Design review of a minibinder against phosphoribosylglycinamide formyltransferase

The target is phosphoribosylglycinamide formyltransferase: MPRPIKLAVLISGGGTTLKNLIDKIDAGQLNAQIVVVISNTPHAKGLRFAEEAGIEHHVLDWNRYESPEKFSQDVFALCRSKRAKLVVLAGFLKKLVIPNDFFGRVVNIHPALIPAFCGKGFYGRHVHEAVLKYGAKLSGCTVHFADNEYDHGPIILQKVVPVLDDDTPETLAARVFEAECEAYPEAIRLIAENRVEIRGRKVYIHPAESDEEEELP

The starting design is a 70-residue minibinder: MTRNYAGRNFTDEEIDKLIRELAWYMKYDEGADSGETAEEIYQDAKPEIIDSLENGDFEFLAMFAPELFQ

Folding the sequences together gives this model.
Amino acid sequence: MPRPIKLAVLISGGGTTLKNLIDKIDAGQLNAQIVVVISNTPHAKGLRFAEEAGIEHHVLDWNRYESPEKFSQDVFALCRSKRAKLVVLAGFLKKLVIPNDFFGRVVNIHPALIPAFCGKGFYGRHVHEAVLKYGAKLSGCTVHFADNEYDHGPIILQKVVPVLDDDTPETLAARVFEAECEAYPEAIRLIAENRVEIRGRKVYIHPAESDEEEELP
Amino acid sequence: MTRNYAGRNFTDEEIDKLIRELAWYMKYDEGADSGETAEEIYQDAKPEIIDSLENGDFEFLAMFAPELFQ
Repeated sequence: MPRPIKLAVLISGGGTTLKNLIDKIDAGQLNAQIVVVISNTPHAKGLRFAEEAGIEHHVLDWNRYESPEKFSQDVFALCRSKRAKLVVLAGFLKKLVIPNDFFGRVVNIHPALIPAFCGKGFYGRHVHEAVLKYGAKLSGCTVHFADNEYDHGPIILQKVVPVLDDDTPETLAARVFEAECEAYPEAIRLIAENRVEIRGRKVYIHPAESDEEEELP
Repeated sequence: MTRNYAGRNFTDEEIDKLIRELAWYMKYDEGADSGETAEEIYQDAKPEIIDSLENGDFEFLAMFAPELFQ
């Protein structure tokens, strides 16, 4: 078995994205190790999932830092000390100032098809309300890199879901979350397999390394 | 009634709105129902909103109610 990719997972809330990653790892569907969970608040209910799984977790309380820069310094120092290869934002709601050594090593998932329904004001229920109000027939999620130069860094992959005529923000959010539960582990796996290449704003996904490609008879 | 936080006045209704928006996010956490009651989630969200108001973290609060912040 190849060595698992080491993940730092950052949360702000209920932690269901963290829980999904734990479940995928435990099921053998994602070859990863969560080496640390970091919350910006003691009130994040998702910390219970780290505790239940025996995963090291810390609260770096945003409200006790004088600036995003100082907060980020401590976050990334902790990630560095745990040798995390990838920092996974999992419902993380605070600004990060990403240092040079973590450039291309921070990922996020957004519950819409970027560039639609993203940017200022598009969080939580507002995303799905906007989709429904506009009358869009498709929604989905986007996994992308985070960095200091782009609010929405290069896109790794997207998953599409239908919008149903009788959807509420809650039912649409649930359907999008089901897609997120497949998309995020897939993106992490591609990174772990060294199949993700960033060139400017674009990401190129290379085929799996194999000496014996299947031959079509 | 209004309360002053970091030099800005907020009505009780505005504070309640902020708490409810964060509580929705916490309850559904990107679409997955936590199973907690609305009151339990509201009480969990409230201290985070109050802490943010006291610290003047209006950028964070604007994520949940952008119309309240300029």

Nothing here is measured by experiment; all structures and binding effects are computational predictions.

The first variant makes two changes to the binder, Glu30Phe in helix 1 and Ser52Tyr in helix 2. Glu30 lies against target Phe177, near the like charge of target Glu180, and Ser52 only grazes target Lys94. Together the changes make predicted binding weaker, so the starting design stays. The variant cannot be placed on the target with confidence, which leaves no contacts to explain the loss, and neither change can be singled out.

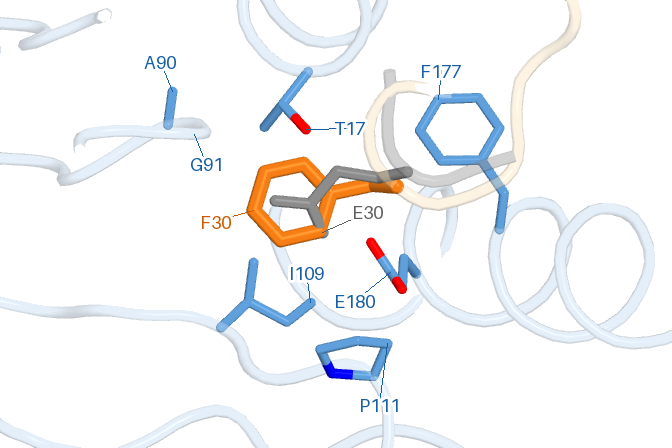
Glu30Phe, with the old side chain in gray, the new one in orange and target residues, including Phe177 and Glu180, in blue. In every panel, a dashed line is a polar contact in that particular model; a bond that most other predictions lack is treated as absent in the text.

Asn55His changes a helix 2 residue that touches target Asn63 and hydrogen bonds to it. What the change does is boost predicted binding, and it is carried forward. His55 still rests against Asn63, though without the hydrogen bond. Elsewhere, binder Glu21 gains a salt bridge to target Arg125, and binder Trp24 reaches target His128. Binder Asp29 gives up contacts along target Gly14 to Thr16 and hydrogen bonds to His128. The benefit may come from this resettling of helix 1 more than from position 55 itself.

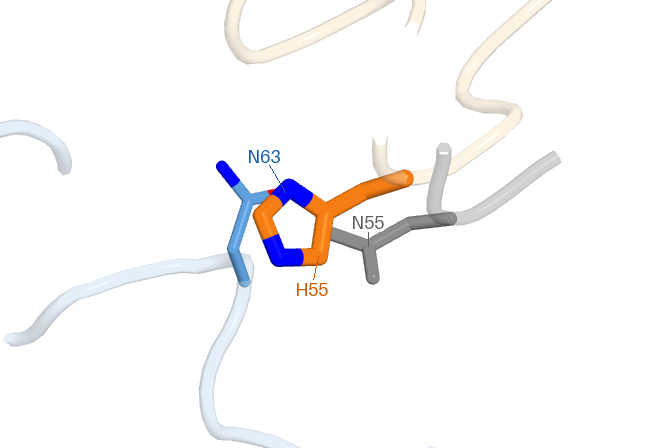
Asn55His beside target Asn63.

Trp24Asp replaces a helix 1 side chain that lies across target Gly124, Arg125, His128, Pro169, Glu170 and Ala173 and hydrogen bonds to Glu170. The binder with Trp24Asp is a weaker predicted hit than the best design so far, and Trp24 stays. Asp24 touches only Arg125, and despite some new contacts nearby, the links from binder Glu21 to Arg125 and from binder Asp29 to His128 are lost. A short, charged side chain probably cannot cover the surface that the broad indole ring does.

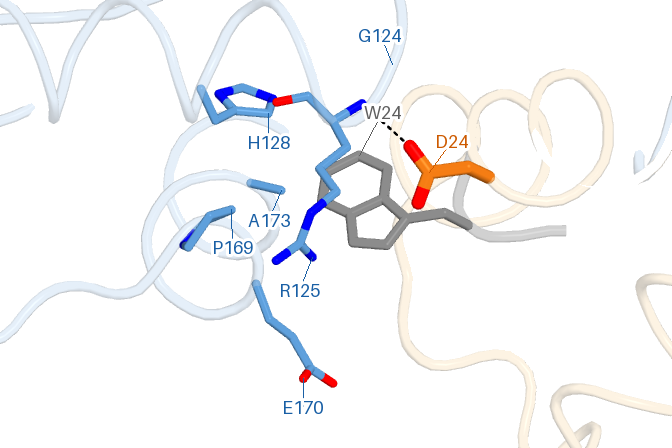
Trp24Asp among target Gly124, Arg125, His128, Pro169, Glu170 and Ala173.

Glu21Asp and Pro47Tyr come together. In helix 1, Glu21 forms the salt bridge with target Arg125, and in helix 2, Pro47 sits against target His43. Set against the best design so far, the pair is computed to bind worse and is dropped. Tyr47 keeps the His43 contact and adds a hydrogen bond, while Asp21 loses the salt bridge and only brushes target His126. The shorter acid may be unable to reach Arg125, but the variant does not separate the two changes.

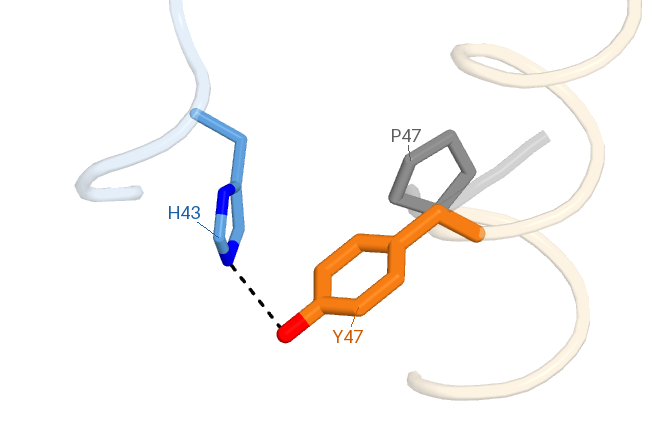
Pro47Tyr beside target His43.

Ser34Glu alters a binder loop residue with no steady contact with the target. Following this change, the target is expected to be bound better than by the best design so far, so Glu34 joins His55. The glutamate makes no lasting contact either, and binder Tyr25 loses its contact with target Gly124. The contacts do not explain the gain.

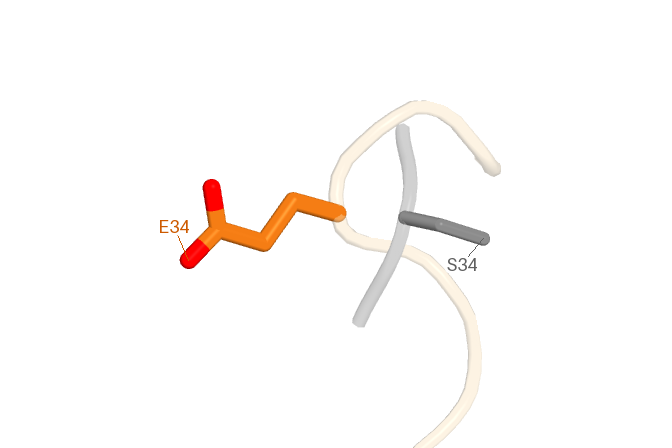
Ser34Glu, with no target residue close enough to be drawn.

Leu22Tyr and Met26Leu change two helix 1 residues, neither of which touches the target consistently. The outcome is a predicted gain in binding, and both are carried forward alongside Glu34 and His55. Leu26 settles against target Gly13, Tyr22 skims target Ser12, Gly13 and Leu93, and binder Asp29 gains a hydrogen bond to the backbone of target Gly124. Glycines leave the backbone open to close approach, so a snugger fit against this glycine-rich target loop is a plausible reason. The credit belongs to the pair.

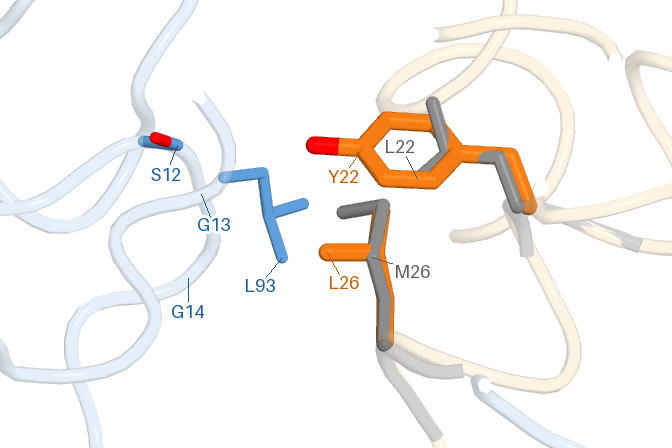
Leu22Tyr and Met26Leu near target Ser12, Gly13, Gly14 and Leu93.

Asp51Met replaces a helix 2 residue that touches target His43 and hydrogen bonds to target Asn63, close to the like charge of target Asp61. The change makes modelled binding much weaker and is not kept. Met51 touches Asn63 without the hydrogen bond, and the binder shifts: its Tyr25 moves onto target Ser12 to Gly14, while its Trp24 leaves target Gly124, His128 and Pro169. The aspartate's polar contact appears to help position the binder, outweighing any repulsion from Asp61.

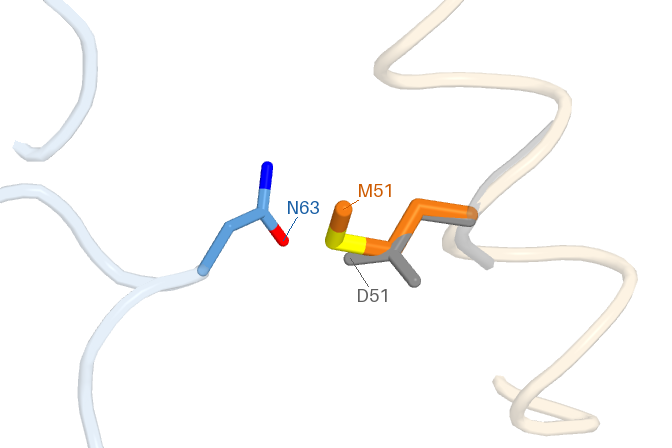
Asp51Met beside target Asn63, with the old binder laid onto the new pose.

Trp24Arg puts a long, positive side chain in place of the helix 1 tryptophan, which spans the target patch around Arg125, His128, Pro169 and Glu170. What this does is sharply reduce predicted binding, and Trp24 is retained. Arg24 touches only target Arg125, bringing like charges together. The binder shifts, losing its Glu21 salt bridge, its Leu26 contact and its Asp29 bond to target Gly124. Repulsion may add to the damage, but since an acid also does poorly here, the shared cause is probably the missing ring.

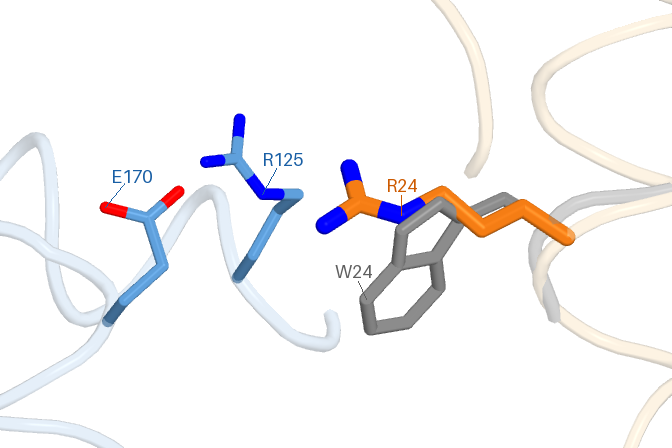
Trp24Arg with target Arg125 and Glu170, the old binder superimposed on the new pose.

Glu30Ile changes a helix 1 residue that now hydrogen bonds through its side chain to the backbone of target Gly14, and through its own backbone to target Thr16. With isoleucine, the binder is a far weaker predicted hit than the best design so far, and Glu30 stays. Ile30 keeps the Thr16 bond and touches Gly14, but its side chain cannot hydrogen bond. Binder Asp29 also loses its bonds to target Gly124 and His128. The exposed backbone of the glycine-rich loop seems to need a polar partner here.

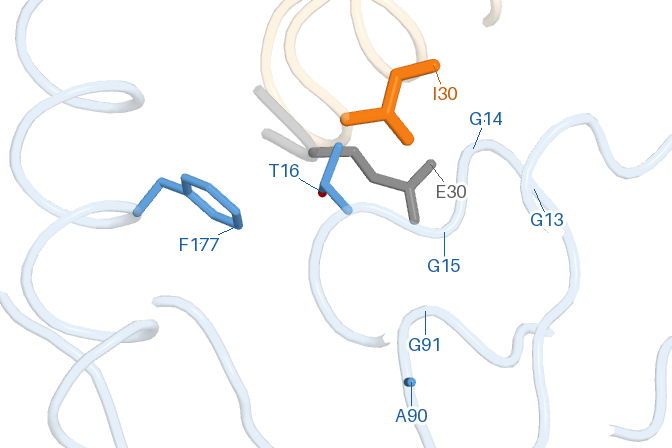
Glu30Ile with target Gly13 to Thr16, Ala90, Gly91 and Phe177.

Glu59Asp shortens an acid in binder helix 3 that has no regular partner on the target. Compared with the best design so far, predicted binding comes out about equivalent, and the change is not adopted. Asp59 likewise makes no steady contact. Keeping the same charge at a position outside the main contacts presumably alters little.

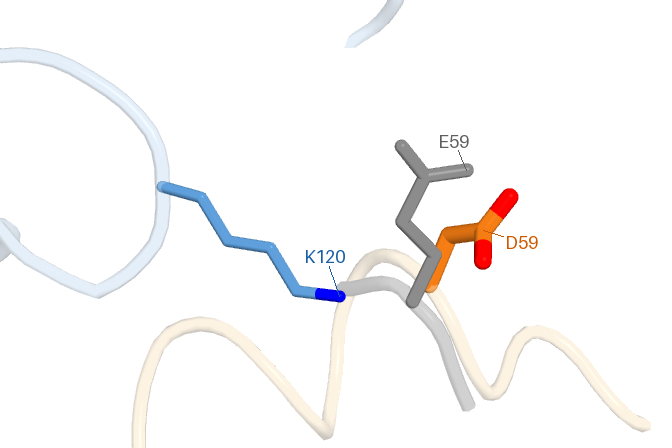
Glu59Asp with target Lys120.

Glu30Leu and His55Glu are made together. Binder Glu30 hydrogen bonds to target Gly14 and Thr16, and binder His55 rests against target Asn63. Following these changes, the target is expected to be bound far worse than by the best design so far, and neither is kept. Leu30 touches target Gly14 and Lys45 but makes neither hydrogen bond, Glu55 still meets Asn63, and binder Trp24 and Asp29 both let go of target His128. The result resembles that of Glu30Ile and suggests the same loss of polar contact, although Glu55 may contribute.

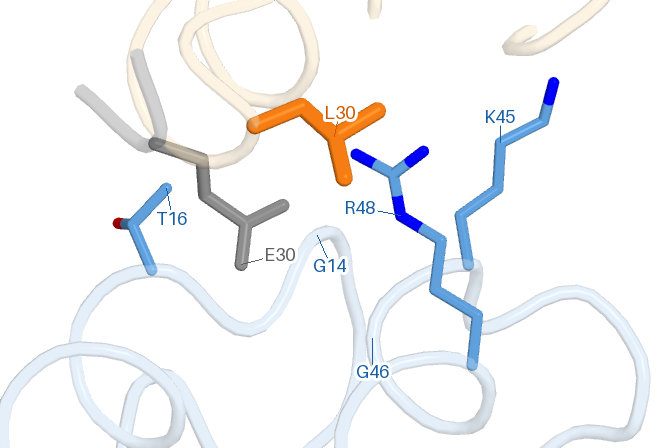
Glu30Leu near target Gly14, Thr16, Lys45 and Arg48, with the old binder laid onto the new pose.

Phe60Asn replaces a helix 3 ring that lies against target Leu93 and Lys94. The outcome is a predicted loss of binding, so Phe60 stays. Asn60 hardly reaches either residue. The leucine and the hydrocarbon stretch of the lysine offer a nonpolar surface, which probably suits a phenyl ring better than a small amide.

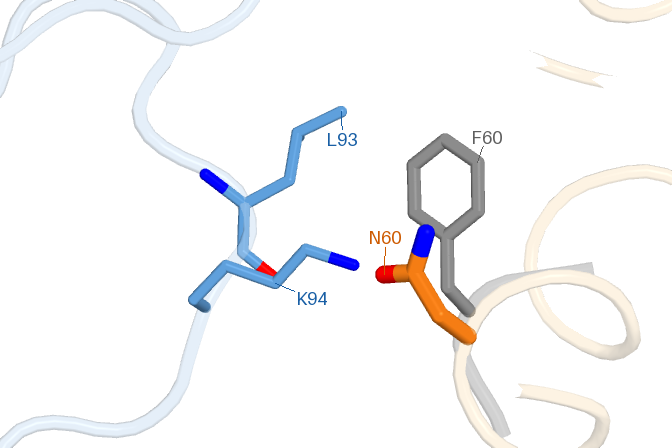
Phe60Asn beside target Leu93 and Lys94.

Tyr28Arg is paired with Glu36Trp. Tyr28 in helix 1 leans on target Glu170, and Glu36 in the following loop forms a salt bridge with target Lys45. The pair makes computed binding much weaker and is dropped. Arg28 has only glancing contact with target Thr16, Ala173, Phe177 and Glu180, and Trp36 finds no steady partner. Binder Asp29 moves from target Gly124 to Gly14. Two interactions disappear at the changed positions, and either or both could account for the loss.

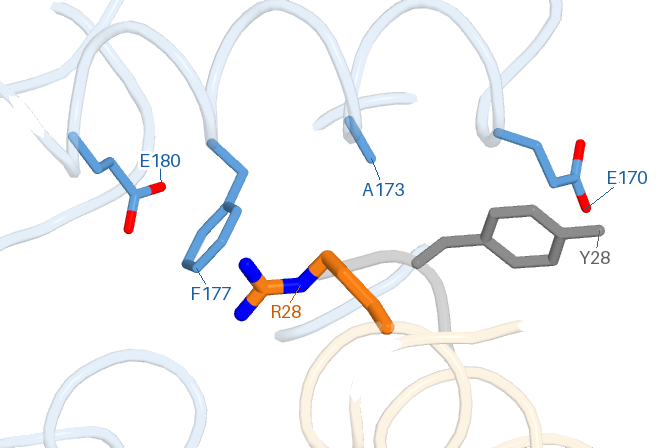
Tyr28Arg with target Glu170, Ala173, Phe177 and Glu180.

Gly31Val adds a branched side chain in the loop just after binder helix 1, where the glycine lightly touches target Thr16 and Phe177. Its effect is to reduce predicted binding, and Gly31 stays. Val31 rests on Phe177 and binder Asp33 gains a salt bridge with target Arg48, but binder Asp29 loses its bond to target Gly124 and binder Asp51 leaves target His43. Glycine may allow a turn or a close approach that valine hinders, at a cost the new contacts do not repay.

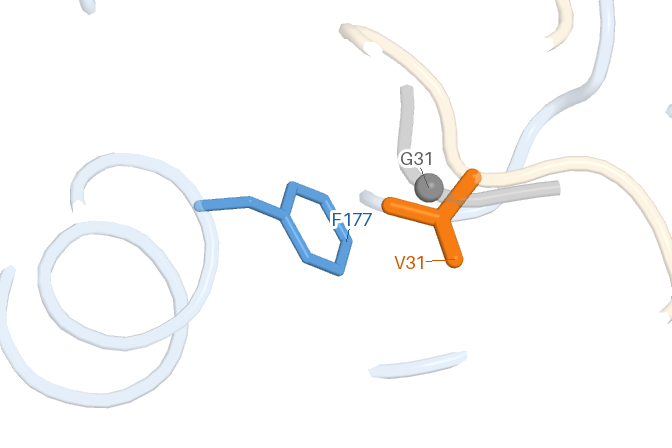
Gly31Val beside target Phe177.

Gly31Leu places a larger side chain at the same loop glycine, at the edge of target Thr16 and Phe177. This binder is a far weaker predicted hit than the best design so far and is set aside. Leu31 meets target Lys45, and the binder shifts with the same exchange seen for Asp51Met: its Tyr25 moves onto the glycine-rich loop and its Trp24 leaves target Gly124, His128 and Pro169. Taken with valine, this suggests that bulk at position 31 disturbs how the binder sits.

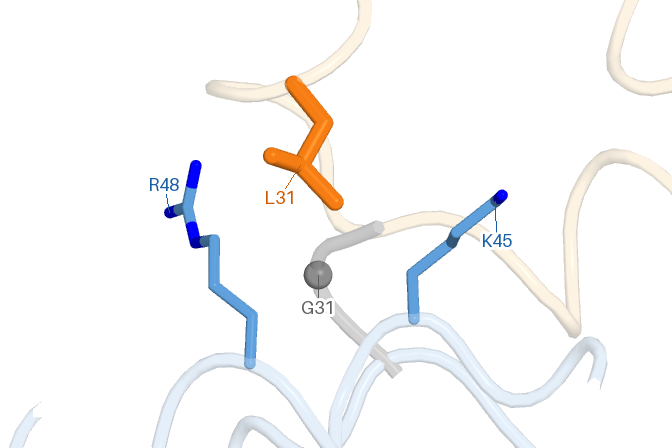
Gly31Leu with target Lys45 and Arg48, the old binder superimposed on the new pose.

Glu14Gln removes a charge from a residue in binder helix 1 that makes no steady target contact. Against the best design so far, modelled binding is about equivalent, and the change is not taken up. Gln14 also has no regular partner. The salt bridge from binder Glu36 to target Lys45 disappears without evident cost, which hints that it is dispensable and that Tyr28Arg may have been the more damaging half of its pair.

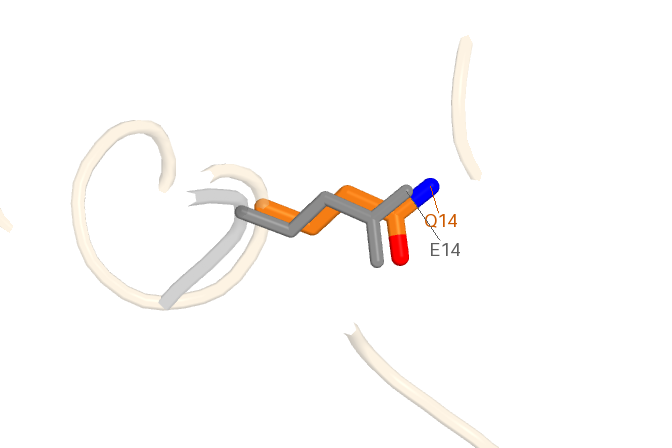
Glu14Gln, with no target residue near enough to be shown.

The best design overall carries Leu22Tyr, Met26Leu, Ser34Glu and Asn55His. It is predicted to bind far better than the starting design, and its interface is modelled with confidence.

Its sequence is: MTRNYAGRNFTDEEIDKLIREYAWYLKYDEGADEGETAEEIYQDAKPEIIDSLEHGDFEFLAMFAPELFQ

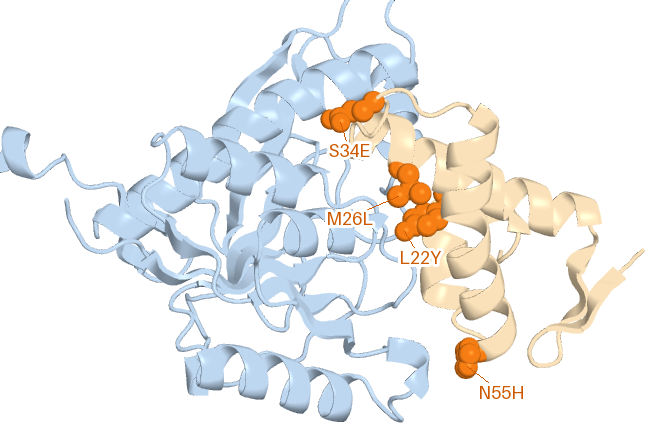
The whole final complex, with the target in pale blue, the binder in pale orange and the side chains that differ from the start as orange spheres.

The predictions favor a binder with aromatic side chains on two separate target patches and polar side chains holding it in position. Binder position 24 needs a broad ring, here tryptophan, over target Gly124, Arg125, His128, Pro169, Glu170 and Ala173, and position 60 favors phenylalanine against target Leu93 and Lys94. Position 30 favors glutamate, bonding to the backbone of target Gly14, and position 51 favors aspartate, bonding to target Asn63. Position 31 is best left as glycine. Each of these preferences rests on at least one variant with a single change.

The predictions also favor histidine at binder position 55, glutamate at 34 for reasons the contacts do not show, and Tyr22 with Leu26 beside the target's glycine-rich loop. Binder Glu21, Tyr28 and Pro47 look worth keeping, though each is tested only in a pair. Binder Asp29 is never changed, but its bonds to target Gly124 and His128 appear in improved variants and break in several weaker ones. The things to avoid are a charged residue at 24, a hydrophobic one at 30 or 51, added bulk at 31 and a small polar side chain at 60. Conservative changes at binder positions 14 and 59 are predicted to make little difference.